Mutating a minibinder against the pilus assembly protein HicB

Target, HicB from Verrucomicrobiae: MKARTEIEAIASRYLKWVRWSEEDECYVGSIPDLCGDCCHGDDEALVYAKLVSIAEDLVADFLEKGQLPRISARLQVAEPV

Starting binder, 69 residues: SAEEVIRRFERVLEELRRLSGGKPSSLYREAEQVYREFKADPDENELLYEIRVELFERLAARRREARQQ

Folding the sequences together gives this model.
């Protein structure tokens, strides 16, 4: 099992999502509880990789300040049958 | 610096307005709102707003290049 840094562990908990932007004709990545829209690209998977890196940079910065944002964004979970 | 990030926002807002023919695009409106948020407390979250302005700069560049074709 690969060990993660404290920063990686914390950053992994923030919801990250990628959308296609018709207006910009590219994918846009967002981290709603950290920065909102923050990166773009033509390859959906690469945009997600950028989000992972950005989340780590921001978590490191917020931890240095002692001001880690709350995690409030959630995936909607289908109701069990 | 906060002053440099402010100048970057101001430049990209001017460019986005030009690129949309003077009509505010959705991207212009988003960038303007983020710019106003940054100016309200420029010293607290400089890295965050540097990341935001870089996105707006890159998207503006994409629109500029599309118009040149």

The binder works mainly through its third helix. This lies across the target's hydrophobic Ile54 and Leu58, the strand from Cys35 to His40, and an acidic run of Glu23, Asp24 and Glu25. Every structure and binding effect here is a computational prediction, not a measurement.

How does Ala66→Arg, near the end of the binder's third helix, compare with the start?

Result: It is predicted to bind better and becomes the working design. Alanine had no steady contact, whereas arginine reaches the target's Glu25 and forms a salt bridge. A long, positive side chain seems to suit this acidic patch.

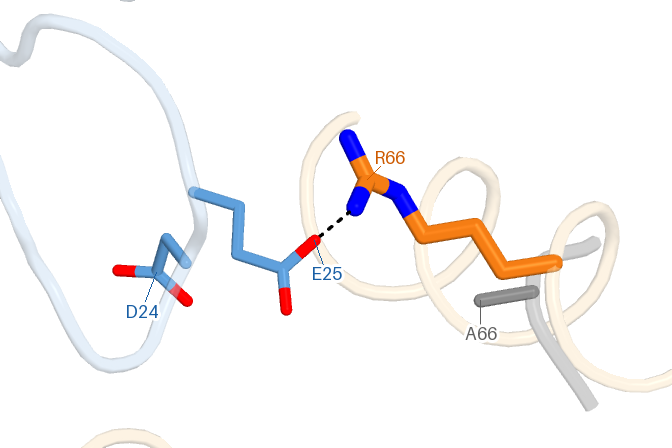
Ala66→Arg beside target Asp24 and Glu25, with the old side chain gray, the new one orange and target residues blue. These views use one predicted model apiece and draw its polar contacts as dashes; the text follows the consensus of the predictions, so the two can differ.

Arg58→Leu with Leu59→Phe, both in the third helix: keep or toss?

Result: Toss; predicted binding is far worse. Both positions still touch the target's His40, and phenylalanine adds Val28, but the binder's Ser26 and Arg66 lose their hold on the acidic run. The bulky ring may shift the helix, though either mutation could be responsible.

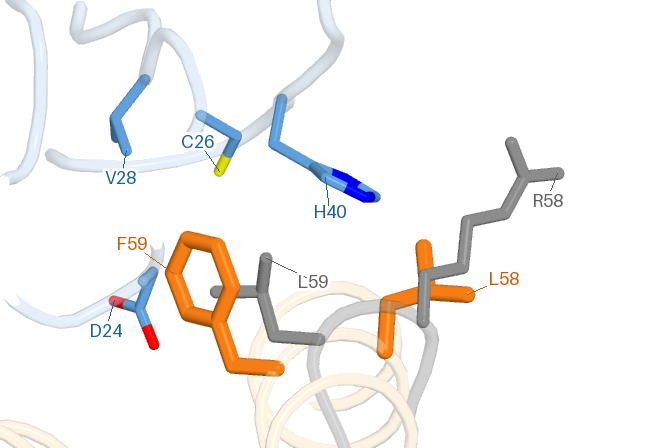
Leu59→Phe and Arg58→Leu with target Asp24, Cys26, Val28 and His40.

After Phe9→Gln in the first helix, does the binder hold on more or less tightly?

Result: Apparently neither; computed binding is about the same, and the mutation is dropped. Neither side chain makes steady contact with the target.

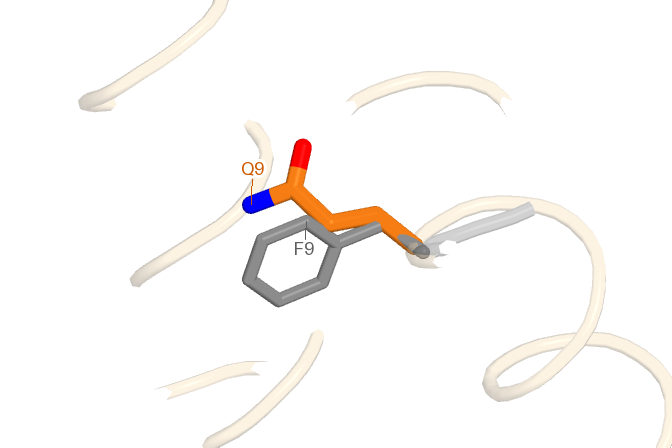
Phe9→Gln, with no target residue close enough to draw.

How does Leu59→Arg compare with the working design?

Result: It is predicted to bind far worse. Leucine rested against the target's Asp24 and His40. Arginine gains salt bridges to Asp24 and Asp37, but leaves His40 and approaches the target's positive Arg19. Compact hydrophobic contact seems to matter more here than charge pairing.

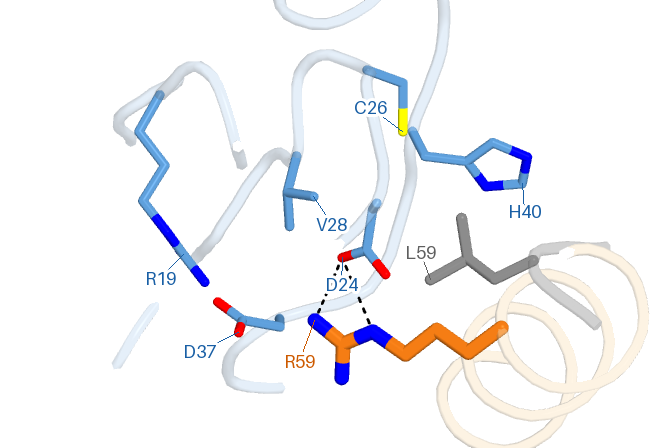
Leu59→Arg among target Arg19, Asp24, Asp37 and His40.

Glu30→Arg in the second helix, with Ile51→Trp in the third: keep or toss?

Result: Toss; modelled binding falls sharply. Position 30 gains a salt bridge to the target's Asp24, but swaps a like-charged neighbor, Asp37, for another, Arg19. Isoleucine nestled among the target's Cys38, Ile54 and Leu58, and tryptophan loses Cys38. The ring may be too large, though its effect is not isolated.

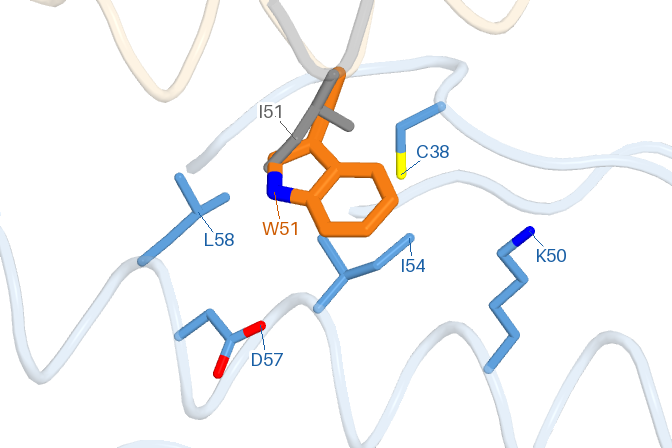
Ile51→Trp beside target Cys38, Ile54 and Leu58.

Does Arg63→Ala, late in the third helix, tighten or loosen binding?

Result: It loosens it greatly, the prediction says. Arginine formed salt bridges with the target's Glu23 and Asp24, and alanine makes no steady contact. That charge pairing looks like a main anchor.

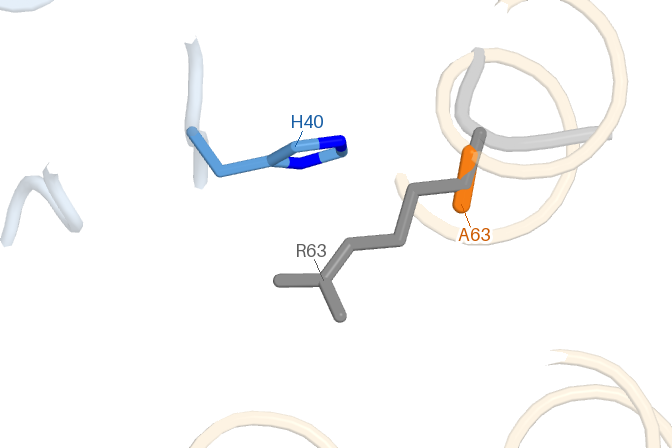
Arg63→Ala near target His40, with the old binder laid onto the new pose.

How does the third-helix pair Leu48→Arg and Arg62→Ile fare?

Result: It is expected to underperform the working design. Arg48 keeps leucine's contact with the target's Cys35 and adds a hydrogen bond to the Leu34 backbone. Ile62 only grazes the target, giving up a salt bridge to Asp42 and a hydrogen bond to the Glu25 backbone. Those losses are a plausible cause.

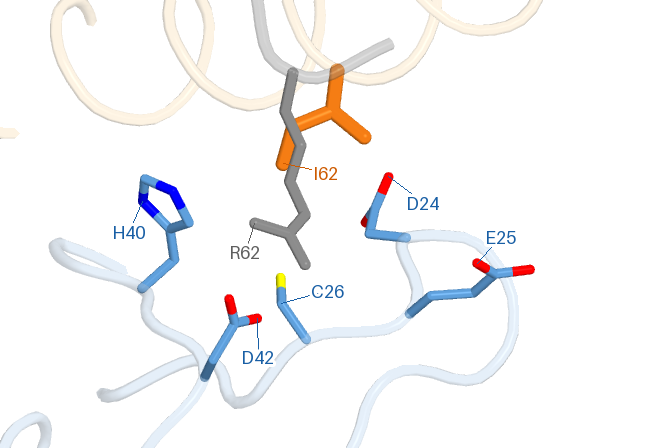
Arg62→Ile with target Glu25, Cys26, His40 and Asp42.

Glu30→Met, with Glu44→Ser in the loop before the third helix: keep or toss?

Result: Either; predicted binding hardly moves, and the working design stays. Methionine replaces a like-charge encounter with the target's Asp37 with an uncharged contact. Serine gives up hydrogen bonds to the target's Lys65 and Gln67. The effects may be small, or may cancel.

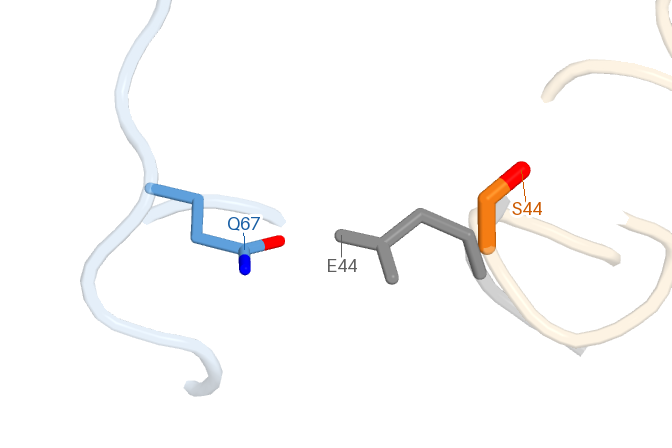
Glu44→Ser near target Gln67.

After Ile51→Leu and Arg62→Phe, is binding stronger or weaker?

Result: Much weaker, by prediction. The binder has no reliable placement, so new contacts cannot be read. Phenylalanine cannot reproduce arginine's salt bridge to the target's Asp42, and leucine may fit the hydrophobic patch differently from isoleucine, but the two cannot be separated.

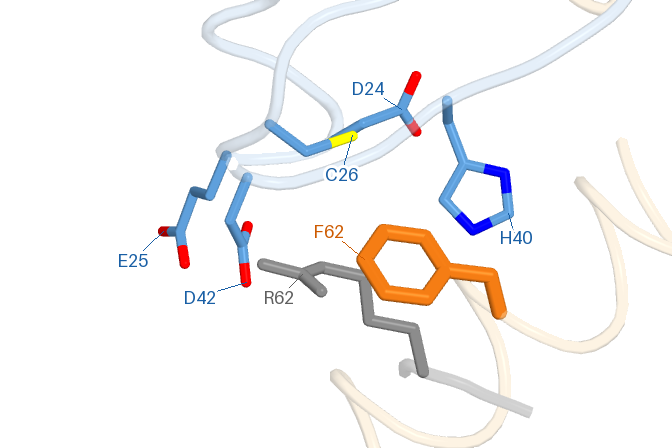
Arg62→Phe with target Glu25, Cys26, His40 and Asp42.

How do Arg52→Glu, midway along the third helix, and Arg63→Lys affect the binder?

Result: They are predicted to make it far worse, and again the pose is uncertain. Arg52 hydrogen-bonded to the target's backbone at Cys35 and Asp37. Glutamate cannot donate such bonds and would bring negative charge toward Asp37. Lysine keeps the charge at 63, though its shorter reach could also contribute.

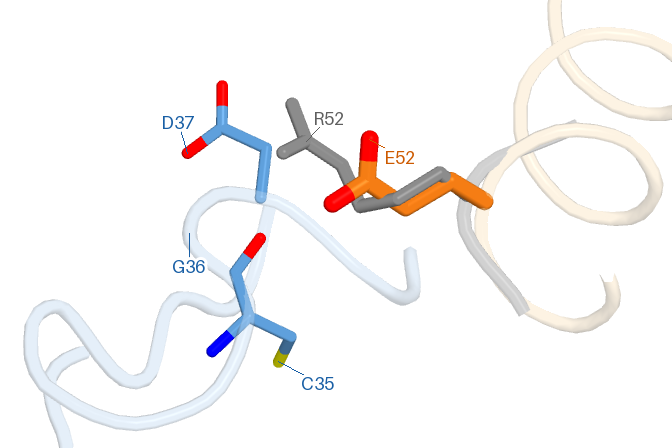
Arg52→Glu beside target Cys35, Gly36 and Asp37, with the mutant laid onto the earlier design's pose.

Leu48→Ala with Arg66→Asn: keep or toss?

Result: Toss; computed binding worsens. Alanine still touches the target's Cys35, with less hydrophobic surface to offer, while asparagine loses the salt bridge to Glu25 and has no steady partner. The latter fits the earlier gain from arginine, though both may matter.

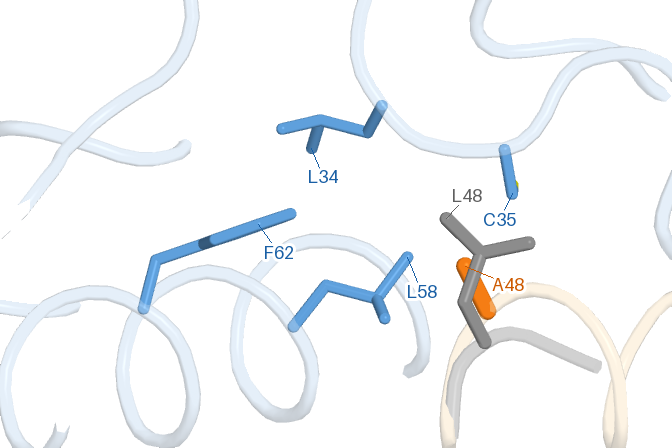
Leu48→Ala among target Leu34, Cys35, Leu58 and Phe62.

With Glu44→Ser and Arg66→Lys, does the binder grip more or less firmly?

Result: Predicted binding is about level, and neither is adopted. Serine keeps a backbone hydrogen bond to the target's Lys65 but loses the bond to Gln67. Lysine only brushes the target's Glu23 and Glu25, so positive charge near the patch may suffice without a steady salt bridge.

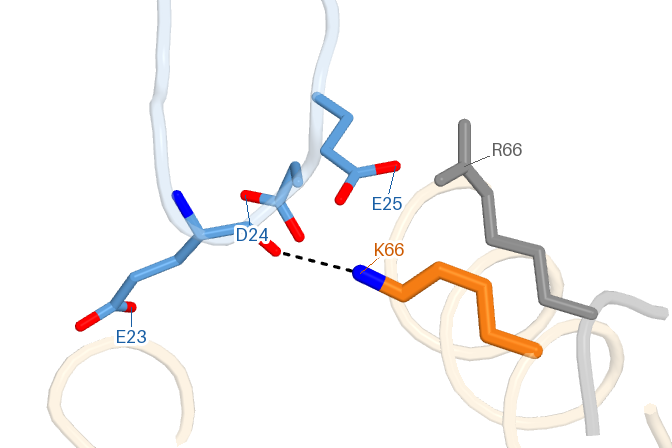
Arg66→Lys near target Glu23, Asp24 and Glu25.

How does Leu48→Val with Arg58→Gly compare with the working design?

Result: It is predicted to bind better, and both mutations join the working design. Valine keeps contact with the target's Cys35 and adds Phe62. Glycine all but releases the target's His40, which the binder's Arg62 now leans against. A better fit at 48 or more room for Arg62 could explain the gain.

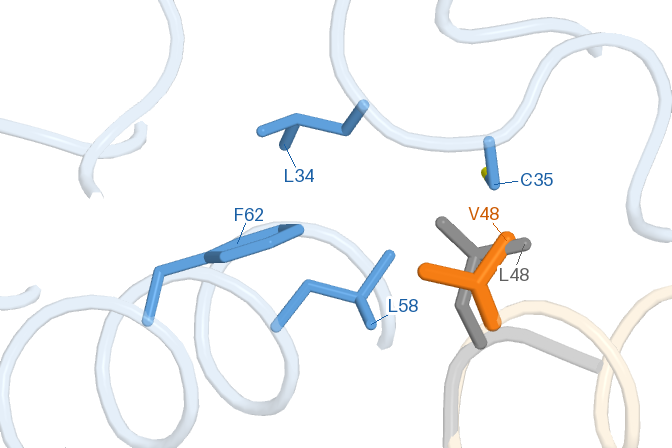
Leu48→Val among target Leu34, Cys35, Leu58 and Phe62.

Leu59→Arg on this new background: keep or toss?

Result: Toss; predicted binding is again far worse. Arginine pairs with the target's Asp24 but loses His40 and sits near Arg19. Removing the binder's neighboring Arg58 has not made the charge welcome.

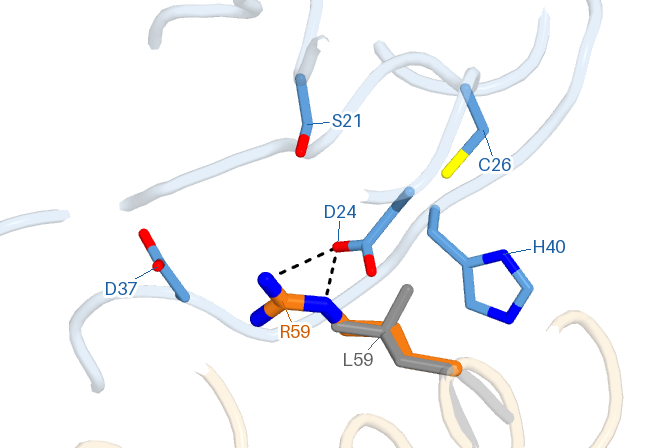
Leu59→Arg with target Asp24, Asp37 and His40.

After Ser25→Asp in a binder loop and Leu55→Phe in the third helix, is binding tighter or looser?

Result: Apparently neither; the prediction is about the same, so the working design stands. Phenylalanine keeps leucine's contacts with the target's Asp37 through His40 and adds Val28. Serine had no steady contact, and aspartate lands near the like-charged target Glu23. The ring seems tolerated, though a gain could be masked.

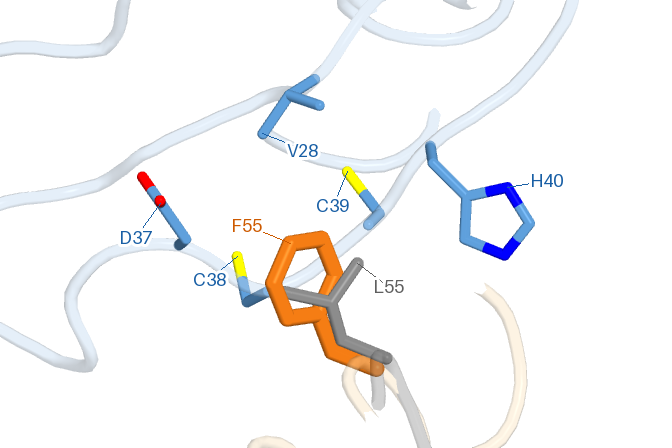
Leu55→Phe over target Val28, Asp37, Cys38, Cys39 and His40.

How does Leu55→Ile fare?

Result: It is expected to underperform the working design. Isoleucine still covers the target's Asp37 through Cys39 but misses His40, which leucine and phenylalanine both reach. Branching closer to the backbone probably costs it that contact.

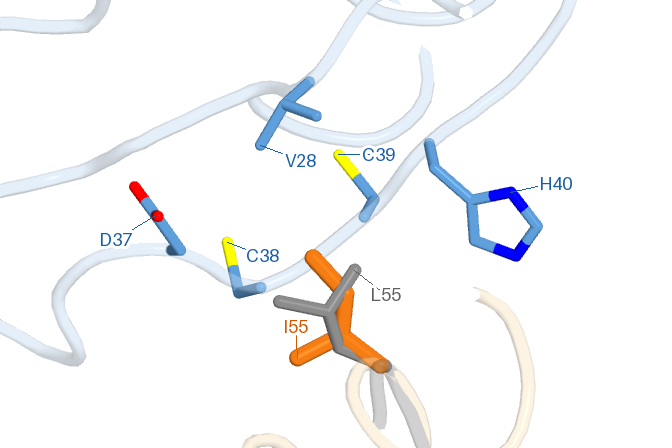
Leu55→Ile over target Asp37, Cys38, Cys39 and His40.

Asn45→Leu in the loop before the third helix, with Arg52→Tyr: keep or toss?

Result: Toss; modelled binding is far worse. Where asparagine only skimmed the target, leucine meets its Phe62 and Ile71, but the binder's Val48 loses Phe62. Tyrosine keeps the hydrogen bond to the target's Cys35 backbone and reaches Arg74, yet loses Asp37 altogether. The new contacts seemingly cannot repay these losses.

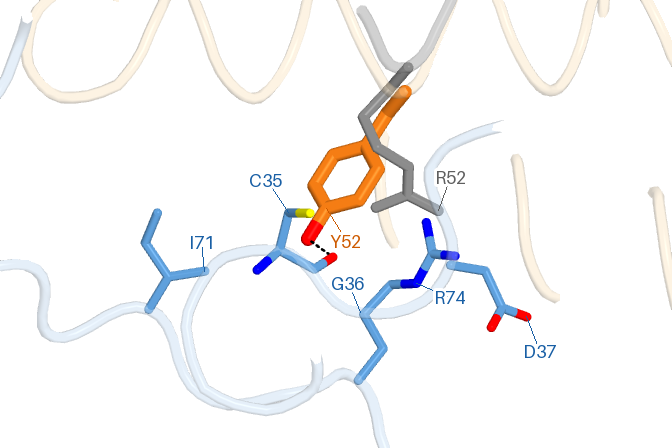
Arg52→Tyr with target Cys35, Asp37, Ile71 and Arg74.

The best design carries Leu48→Val, Arg58→Gly and Ala66→Arg. It is predicted to bind far better than the start, with a confidently modelled interface.

Final binder: SAEEVIRRFERVLEELRRLSGGKPSSLYREAEQVYREFKADPDENELVYEIRVELFEGLAARRRERRQQ

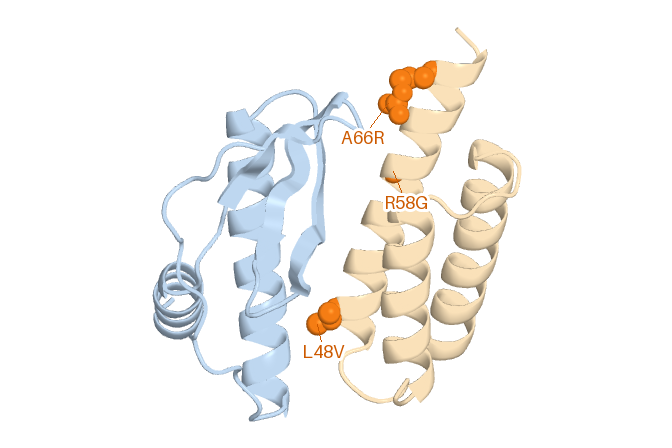
The final complex, target pale blue and binder pale orange, with side chains that differ from the start as orange spheres.

The predictions favor a third helix that is hydrophobic along its first stretch and positive at its far end. The binder's Leu47, Val48 and Ile51 cover the target's patch around Cys35, Ile54, Leu58 and Phe62. Position 55 needs a hydrophobic side chain that reaches the target's His40, leucine or perhaps phenylalanine, and 59 does best as leucine. Position 58 can be as small as glycine, at least alongside Val48.

Arginines supply the polar anchors. Arg52 bonds to the target's strand backbone, Arg62 pairs with its Asp42, and Arg63 with its Glu23 and Asp24. Arg66 ends up against the target's Glu25, hydrogen-bonding to the backbone of Glu23 and Asp24, and lysine may serve there too.

The clearest things to avoid are arginine at 59, alanine at 63 and isoleucine at 55. Replacing Ile51, Arg52 or Arg62 also looks risky, although each was changed only alongside another mutation. Even on this acidic surface, the predictions reward positive charge only where it leaves the close hydrophobic fit intact.